The target is a Peptidase M15A C-terminal domain-containing protein from Bacteria.

Target sequence: MKYFKMSEFNCKETGENEMDIHFLRRLDRLRELCKFPFVINSGFRSKKHSVEKVKSMPGTHTMGIAADVKVLNASQRYKLLKHAYAMGFKGIGIAKGFVHVDDRVTESKSWIY

Starting nanobody (VHH), numbered sequentially: QVQLQESGGGLVQPGGSLRLSCAASGDDISKYQVGWYRQAPGHQRELVAVKSSDGIALYTESVKGRFTISRDNARKMVYLQMNSLKPEDTAVYYCNARRLVIVDGRRRLDQYWGQGTQVTVSS

Predicted complex (target, then binder):
């Protein structure tokens, strides 16, 4: 990876990291296109993570195919969304301070938190 | 189904080398991301090295340049060559195979672990 260390994707609650390589390479490319530093608010989430342990099925963070990328302003949000859609990330969640991207195979979805 | 069995662990002096082997049986391993993880006492299992089915390798920073993951799909083997070993590399090393499959239009994680092999680096 050109722009990230593996430890940046460690589960924030357990320290575990089972990220998918192909997702990580796509995220590295997304960062290159966006031309601003990415801060990873959330990468891998263990099944034991407080958000994940209540789910009947593993979420995209537990499958290692999602990341929440911090955005500081409207310009960063716009660039991240533009390139994430163009690269075909199928799950895109928009929050005030971050954008969630994932490589789901179901229908493409965007949502607000 | 995939079964994984590690071997090649042992006691080695700092600066030494070891080669870990992981024998796979069952389903065709060639379609899996393979990897080596390690766990020291009192710590969570951490990623060491992973290799995609199409040959892309990633390493945790502490082993980059010292460790090499490789695979031999014909022999159903995964290897970890460990050079310039340090005391902090002491851990149980686990072989892993994983892939994302589509079942009923959804991604499912198909993942397997070996039982582990002990590596001890001590002067």
């Amino acid at each position: 990876m050109k722009y990230f260390k593996m430890s940046e994707f460690n589960c924030k609650e357990t320290g575990e990291n089972e990220m998918d390589i192909h997702f990580l390479r796509r995220l590295d490319r997304l960062r290159e296109l966006c031309k601003f530093p990415f801060v990873i608010n959330s990468g891998f989430r263990s099944k034991k993570h407080s958000v994940e342990k209540v789910k009947s099925m593993p979420g995209t963070h537990t499958m290692g195919i999602a990341a929440d990328v911090k955005v500081l302003n409207a310009s960063q949000r716009y660039k991240l969304l533009k390139h994430a859609y163009a690269m075909g990330f199928k799950g895109i969640g928009i929050a005030k301070g971050f954008v969630h991207v994932d490589d789901r195979v179901t229908e493409s979805k965007s949502w607000i938190y | 189904q995939v079964q994984l069995q590690e071997s090649g662990g042992g006691l080695v002096q700092p600066g030494g080398s070891l080669r870990l082997s992981c024998a796979a049986s069952g389903d065709d391993i060639s379609k899996y991301q393979v990897g080596w993880y390690r766990q020291a006492p009192g710590h969570q299992r951490e990623l060491v090295a992973v290799k995609s089915s199409d040959g892309i390798a990633l390493y945790t920073e502490s082993v980059k340049g010292r460790f090499t993951i490789s695979r031999d799909n014909a022999r159903k083997m995964v290897y970890l060559q460990m050079n310039s070993l340090k005391p902090e590399d002491t851990a149980v090393y686990y072989c892993n195979a994983r892939r994302l499959v589509i079942v009923d239009g959804r991604r499912r994680l198909d993942q397997y672990w070996g039982q582990g092999t002990q590596v001890t680096v001590s002067s």

Everything said here about structure and binding comes from computational prediction; no assay was run.

**Y59R/R98G**

This variant paired Y59R in CDR2 with R98G in CDR3. Its predicted affinity for the target was far worse than that of the working design, here the starting nanobody. Y59 had only grazed the target's M6. R98 had done much more, forming a salt bridge with the target's D20 and a side-chain hydrogen bond to the backbone of M63. Glycine has no side chain to replace either, a likely reason for the loss. The variant's pose was too uncertain to read, however, and Y59R may have contributed.

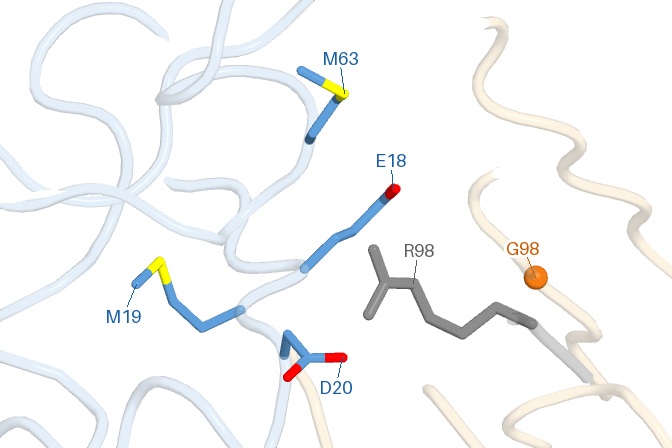
R98G, with the old side chain in gray, the new residue in orange and target residues E18, M19, D20 and M63 in blue. Only one of the repeated predictions is pictured each time, with dashes for its possible hydrogen bonds; the text counts only contacts that most of the models share.

**S53E/Y59D**

Two CDR2 substitutions, S53E and Y59D, were examined together, and the predicted result was a gain in binding over the working design. S53 had made no steady contact with the target. E53 packed against the target's H22 and hydrogen-bonded to it, so a longer, polar side chain may have put an idle position to use. D59 still only brushed the target's M6. Elsewhere, the binder's Q33 gained a hydrogen bond to the target's D20. The two substitutions were not separated, and both were carried forward.

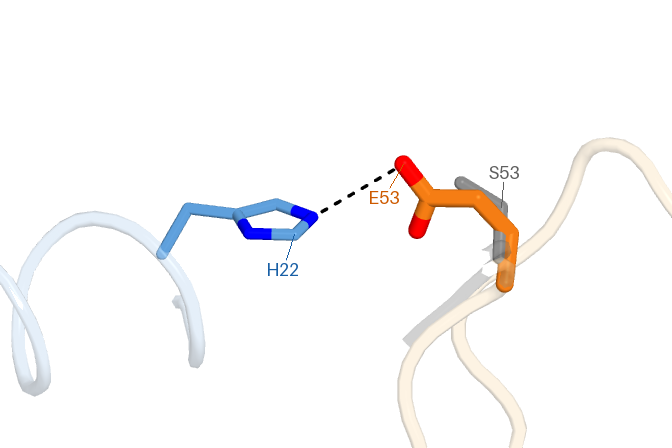
S53E beside target residue H22.

**S52N/I102L**

For the variant with S52N in CDR2 and I102L in CDR3, binding was expected to be much weaker than the working design's. Both new residues kept the listed contacts of the old ones: position 52 against the target's I21, and position 102 against its V105. The visible losses lay elsewhere, where Q33 gave up its hydrogen bond to the target's D20 and L100 moved off that residue. These changes seem small beside the predicted drop, which the contacts do not fully explain. Neither substitution was kept.

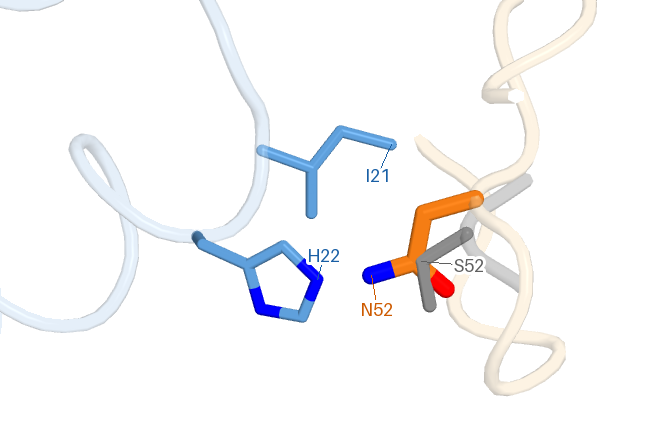
S52N beside target residues I21 and H22.

**S52N/D59L**

With S52N and D59L, both in CDR2, recognition of the target was predicted to be far poorer. N52 again packed against the target's I21, just as S52 had. L59 lost even the light touch on M6 that D59 had made, while the binder's E61 gained a side-chain hydrogen bond to the backbone of M6. The bond from Q33 to the target's D20 disappeared again, as did the packing of R98 on D20. Weaker engagement of D20 may be part of the reason, but the two substitutions cannot be told apart. The working design stayed as it was.

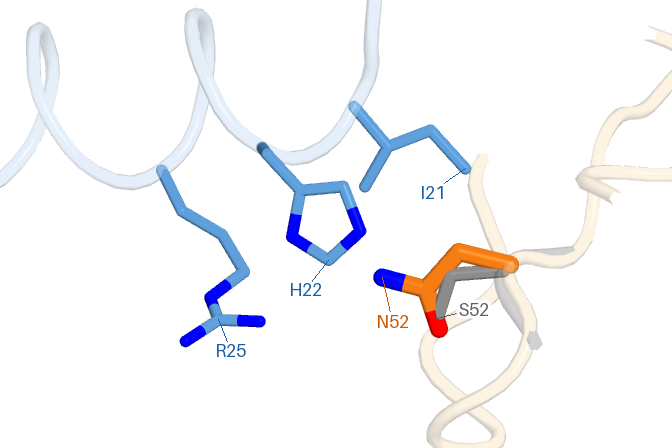
S52N beside target residues I21, H22 and R25.

**L100F/R107E**

With L100F and R107E, both in CDR3, the complex was predicted to form less readily. F100 reached the target's M63 and I65 but left D20. E107 was well occupied, touching M63, R104, V105 and T106, with side-chain hydrogen bonds to the backbones of V105 and T106. Meanwhile, the salt bridge between the binder's R98 and the target's D20 was lost. That loss of charge pairing may have outweighed the new contacts, though neither substitution was tested alone. Both were dropped.

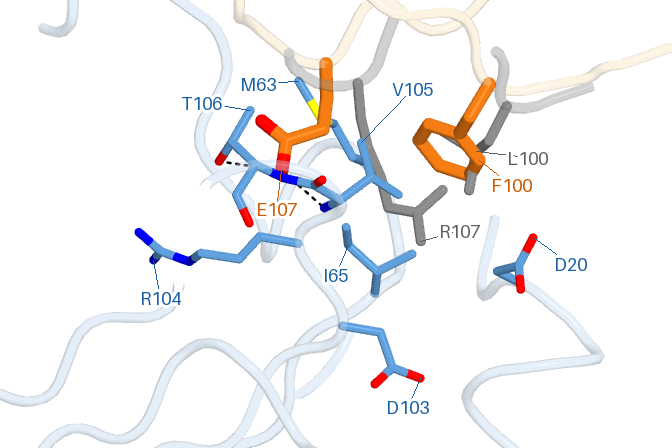
L100F and R107E beside target residues D20, M63, I65, D103, R104, V105 and T106.

**R107T**

The single CDR3 substitution R107T was flagged as a predicted affinity gain. R107 had packed on the target's M63 and V105 and hydrogen-bonded to the backbone of D103. T107 kept the packing, added R104, and bonded to the backbone of V105 instead. Around it, L58 reached the target's L24, L100 shifted from D20 to I65, and R98 gained a side-chain hydrogen bond to the backbone of E18. A smaller polar residue apparently suited this site, perhaps by letting its neighbors settle. T107 entered the working design.

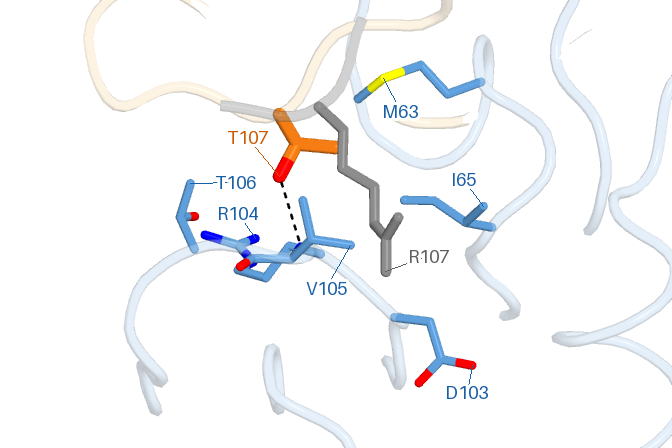
R107T beside target residues M63, I65, D103, R104, V105 and T106.

**Q33R/L100W**

This variant combined Q33R in CDR1 with L100W in CDR3, and its predicted affinity for the target worsened greatly. Q33 had hydrogen-bonded to the target's D20 and to the backbone of I21, while also packing on I21. L100 had rested on I65 and V105. Both replacements are bulkier, so crowding is a plausible cause, but no trustworthy pose emerged to confirm it. The loss belongs to the pair, and Q33 and L100 were retained.

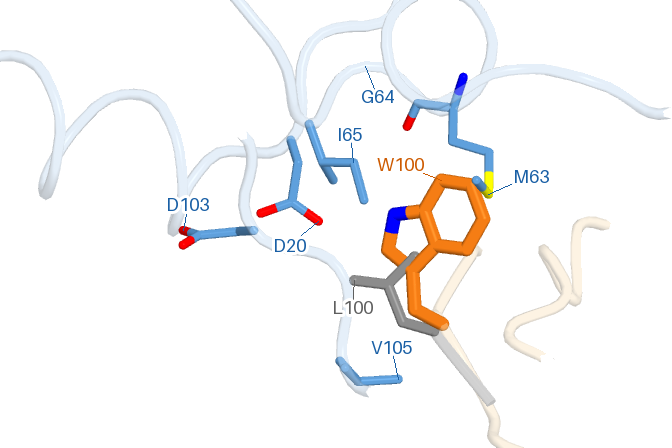
L100W laid onto the earlier design's pose, near target residues D20, M63, G64, I65, D103 and V105.

**Q33L/R98G**

Binding was examined for Q33L in CDR1 with R98G in CDR3, and the prediction was a large loss relative to the working design. Q33 supplied hydrogen bonds to the target's D20 and I21 backbone. R98 supplied a salt bridge to D20 and side-chain bonds to the backbones of E18 and M63. Leucine cannot hydrogen-bond through its side chain, and glycine carries no charge, so the pair probably stripped away much of the polar recognition around D20. The modelled pose was unreliable, and the original residues remained.

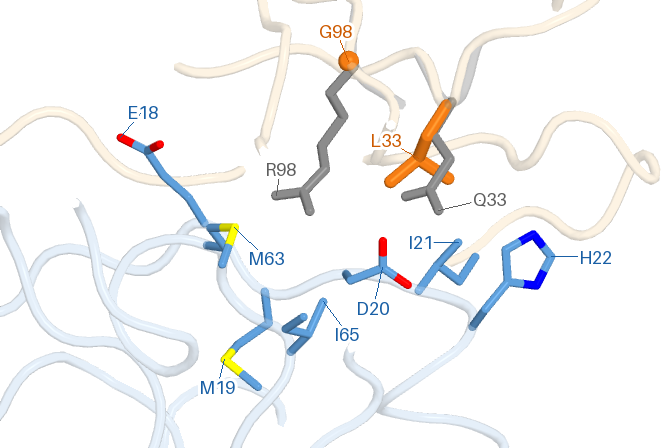
Q33L and R98G laid onto the earlier design's pose, near target residues E18, M19, D20, I21, H22, M63 and I65.

**Q33A/V101Y**

For Q33A in CDR1 with V101Y in CDR3, binding was expected to be weaker than the working design's. Here the pose could be read. A33 made no steady contact with the target, so the bonds to D20 and the I21 backbone were gone. Y101 merely grazed the target's V105, as V101 had. The binder's Y37 also came away from E18, and L100 from I65 and V105. Alanine's inability to replace glutamine's hydrogen bonds is the likeliest reason, although V101Y was present too. The working design did not change.

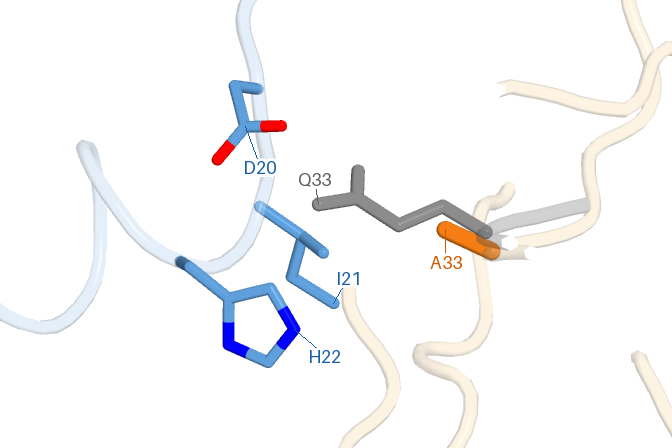
Q33A beside target residues D20, I21 and H22.

**A57P/R98S**

In the variant carrying A57P in CDR2 and R98S in CDR3, recognition of the target was predicted to be much poorer. A57 had made only slight contact with the target's I21. R98 held the salt bridge to D20 and the bonds to the backbones of E18 and M63. Serine is short and uncharged, so it could not have kept that salt bridge. Proline may also have disturbed CDR2, and without a dependable pose the two effects cannot be weighed. Neither substitution was adopted.

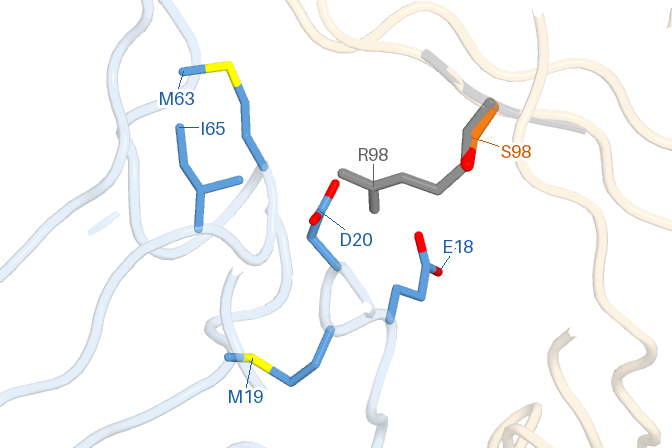
R98S laid onto the earlier design's pose, near target residues E18, M19, D20, M63 and I65.

**I56T/T107R**

With I56T in CDR2 and T107R in CDR3, the complex was predicted to form less readily. T56 still packed on the target's I21 and R25 and gained a hydrogen bond to R25. R107 touched M63, I65 and V105 and bonded to the backbone of D103, while R98 lost its bond to the backbone of E18. T107R simply reversed the earlier R107T gain, so it probably accounts for at least part of the loss; the effect of T56 remains unclear. T107 and I56 stayed.

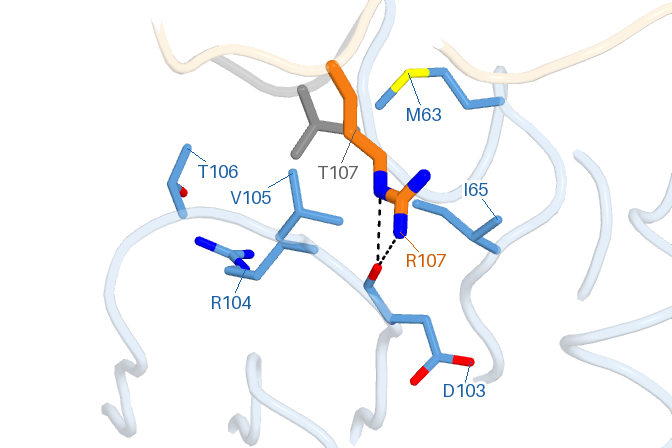
T107R beside target residues M63, I65, D103, R104, V105 and T106.

**S52R/T107K**

S52R in CDR2 with T107K in CDR3 was flagged as a large predicted loss of affinity. S52 had packed on the target's I21, and T107 on M63, R104 and V105, with a hydrogen bond to the V105 backbone. Both replacements are long and positively charged. At position 52, where a small residue sat against a hydrophobic one, that is a poor match and a possible cause. No convincing pose was available, and the pair was not resolved. The working design was kept.

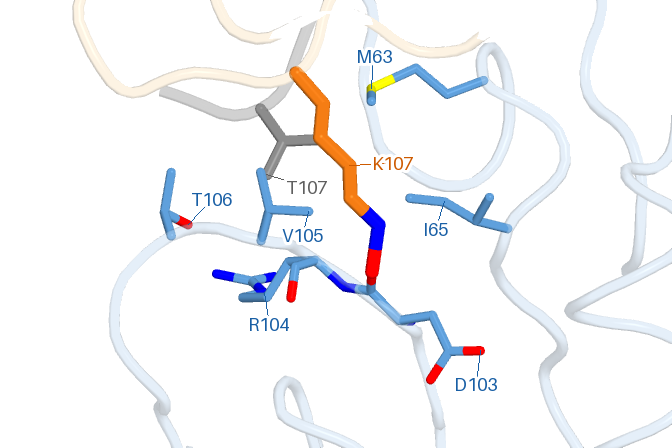
T107K beside target residues M63, I65, D103, R104, V105 and T106.

**T107S/L109T**

For this variant, T107S and L109T were made together in CDR3, and its predicted affinity for the target worsened. S107 kept only the packing on the target's M63, losing R104, V105 and the bond to the V105 backbone. T109 scarcely reached M63, where L109 had packed firmly. Y37 did gain a side-chain hydrogen bond to the backbone of N17. Two smaller side chains probably left this patch undercovered, but their shares are unknown. Neither was carried forward.

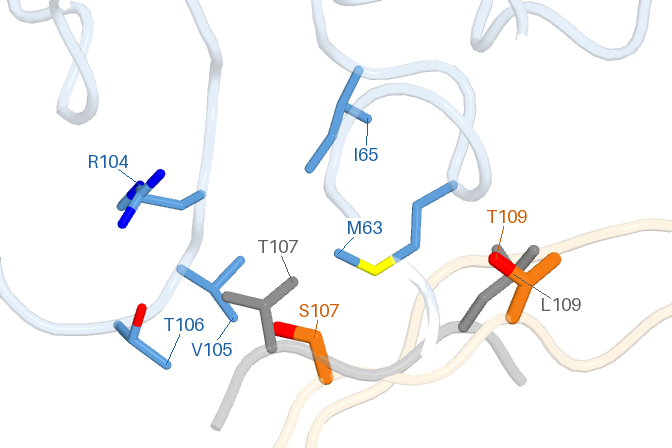
T107S and L109T beside target residues M63, I65, R104, V105 and T106.

**Q33Y/L100Y**

Binding was examined with tyrosine at both Q33 in CDR1 and L100 in CDR3, and the prediction was a large loss relative to the working design. Q33's bonds to the target's D20 and I21 backbone were at stake, as was L100's packing on I65 and V105. Tyrosine can hydrogen-bond, so lost polarity alone is not an adequate explanation; its bulk may have been the problem. The pose was too doubtful to show which position mattered more. Q33 and L100 stayed.

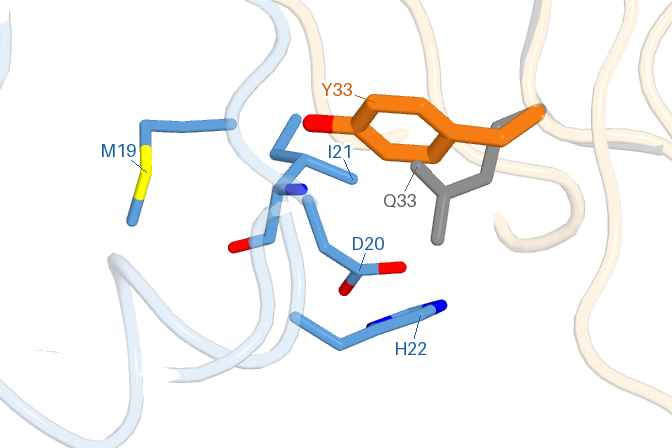
Q33Y laid onto the earlier design's pose, near target residues M19, D20, I21 and H22.

**L100D**

For the CDR3 substitution L100D, made alone, binding was expected to be far weaker than the working design's. L100 had packed on the target's I65 and V105, both hydrophobic, with the acidic D20 nearby. Aspartate would bring a negative charge to that setting, a likely mismatch with both the hydrophobic residues and D20. No reliable pose was obtained, but with only one change, the predicted loss can be assigned to this position. L100 was retained.

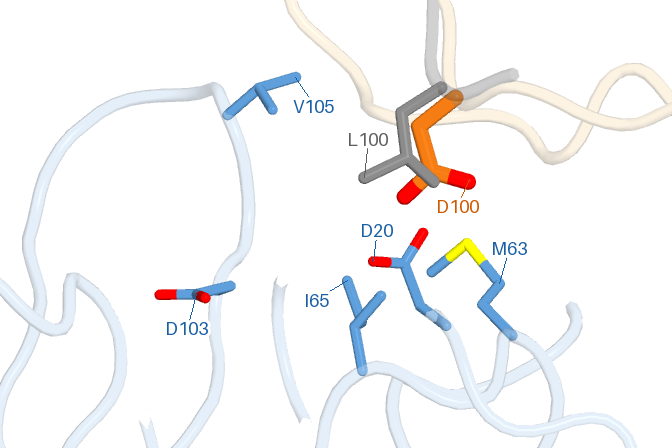
L100D laid onto the earlier design's pose, near target residues D20, M63, I65, D103 and V105.

**T107R/L109R**

In the variant with T107R and L109R, both in CDR3, recognition of the target was predicted to be better. R107 resumed its bond to the backbone of D103 and packed on M63, I65 and V105. R109 kept the contact with M63 and added a salt bridge to the target's E18. Because R107 had ranked below T107 when L109 was present, the gain points to L109R, whose positive charge suits acidic E18. Both arginines joined the working design.

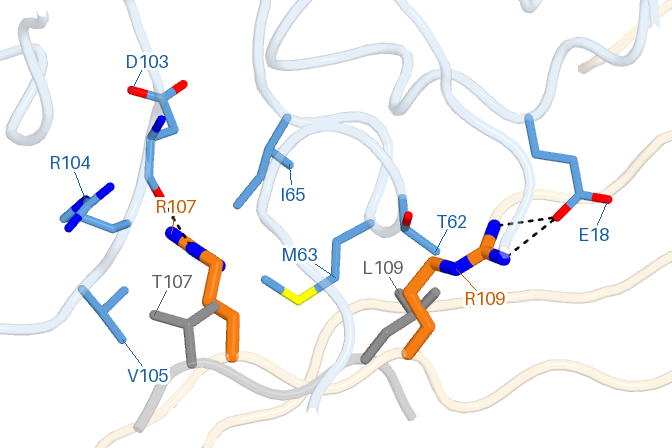
T107R and L109R beside target residues E18, T62, M63, I65, D103, R104 and V105.

**L58I**

With the single CDR2 substitution L58I, the complex was predicted to form about as readily as before. L58 had packed on the target's M1, M6 and I21, and I58 touched the same three residues. The two side chains are similar in size and both hydrophobic, which probably explains the near-equivalence. With no predicted advantage, I58 was not carried forward.

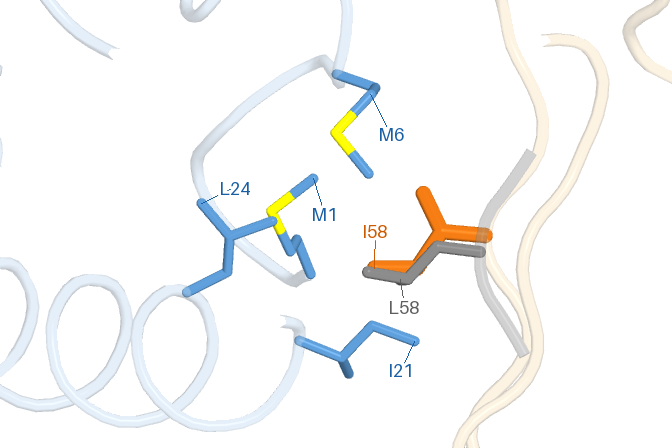
L58I beside target residues M1, M6, I21 and L24.

**I56H/L100I**

I56H in CDR2 with L100I in CDR3 was flagged as a predicted loss of affinity. H56 hydrogen-bonded to the target's R25 and packed on it, but gave up I21. I100 stayed on D20 and added M63. The lost hydrophobic contact with I21 may have cost more than the new polar one returned, though L100I could also have played a part. I56 and L100 remained in place.

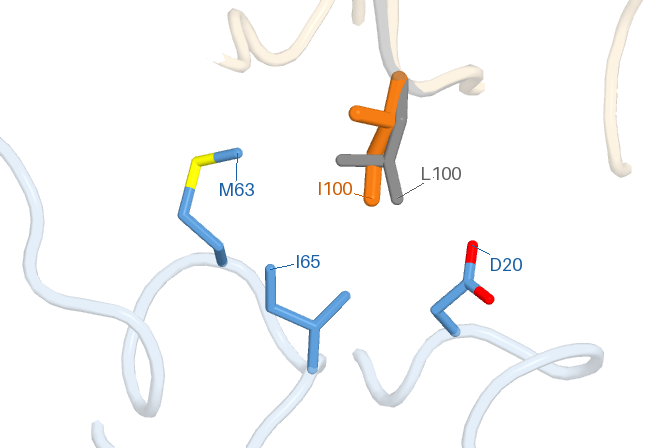
L100I beside target residues D20, M63 and I65.

**L100K/R109Y**

This variant joined L100K and R109Y, both in CDR3, and its predicted affinity for the target was far worse. K100 formed a salt bridge with D20 and touched M63 and I65. Y109 kept a hydrogen bond to E18 but, being uncharged, lost the salt bridge R109 had made. R107 also let go of the D103 backbone and V105. Those losses may have outweighed the new charge pair, but the contacts alone do not account for so large a drop. The working design was unchanged.

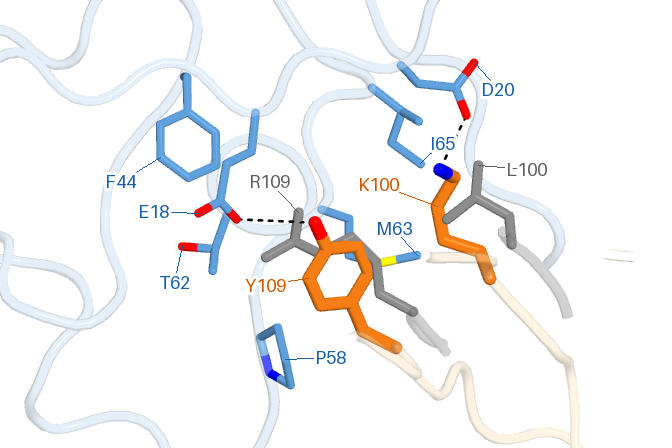
L100K and R109Y beside target residues E18, D20, F44, P58, T62, M63 and I65.

**What this target favors in a binder**

Final design: QVQLQESGGGLVQPGGSLRLSCAASGDDISKYQVGWYRQAPGHQRELVAVKSEDGIALDTESVKGRFTISRDNARKMVYLQMNSLKPEDTAVYYCNARRLVIVDGRRRRDQYWGQGTQVTVSS

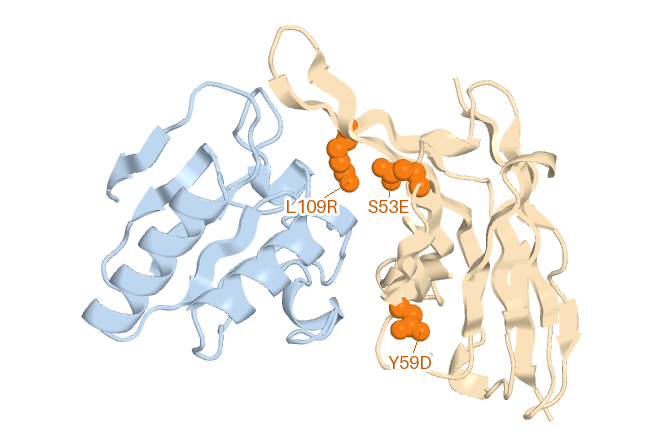
The whole final complex, with the target in pale blue, the binder in pale orange and the side chains that differ from the start as orange spheres.

The final design differed from the start by S53E, Y59D and L109R, and was predicted to bind far better. Position 107 had passed through threonine and returned to arginine.

The predictions favor a binder that meets the target's acidic stretch, E18 to D20, with positive charge and hydrogen bonds. R98 is the main example: glycine and serine there always accompanied large predicted losses, though always with a second substitution. R109 is the better isolated case, its gain inferred by comparing variants. Q33 seems best kept as glutamine, since arginine, leucine, alanine and tyrosine all fared worse, again only in pairs.

The hydrophobic patch around M1, M6 and I21 favors a medium-sized aliphatic residue at 58, where leucine and isoleucine were nearly equal. Isoleucine is the safer choice at 56, with the cost of threonine or histidine still uncertain. Position 52 favors small serine; asparagine and arginine both appeared in much weaker variants, even though asparagine kept the same listed contact. Glutamate at 53 is a promising partner for H22, but it was only tested alongside Y59D.

At 100, leucine is favored. Aspartate failed on its own in the predictions, and phenylalanine, tryptophan, tyrosine, isoleucine and lysine all came in weaker pairs. Position 107 depends on its surroundings: threonine was favored beside L109, while arginine worked well beside R109. Above all, the predictions caution against judging a substitution by its new contacts alone, since several variants gained bonds and still ranked lower.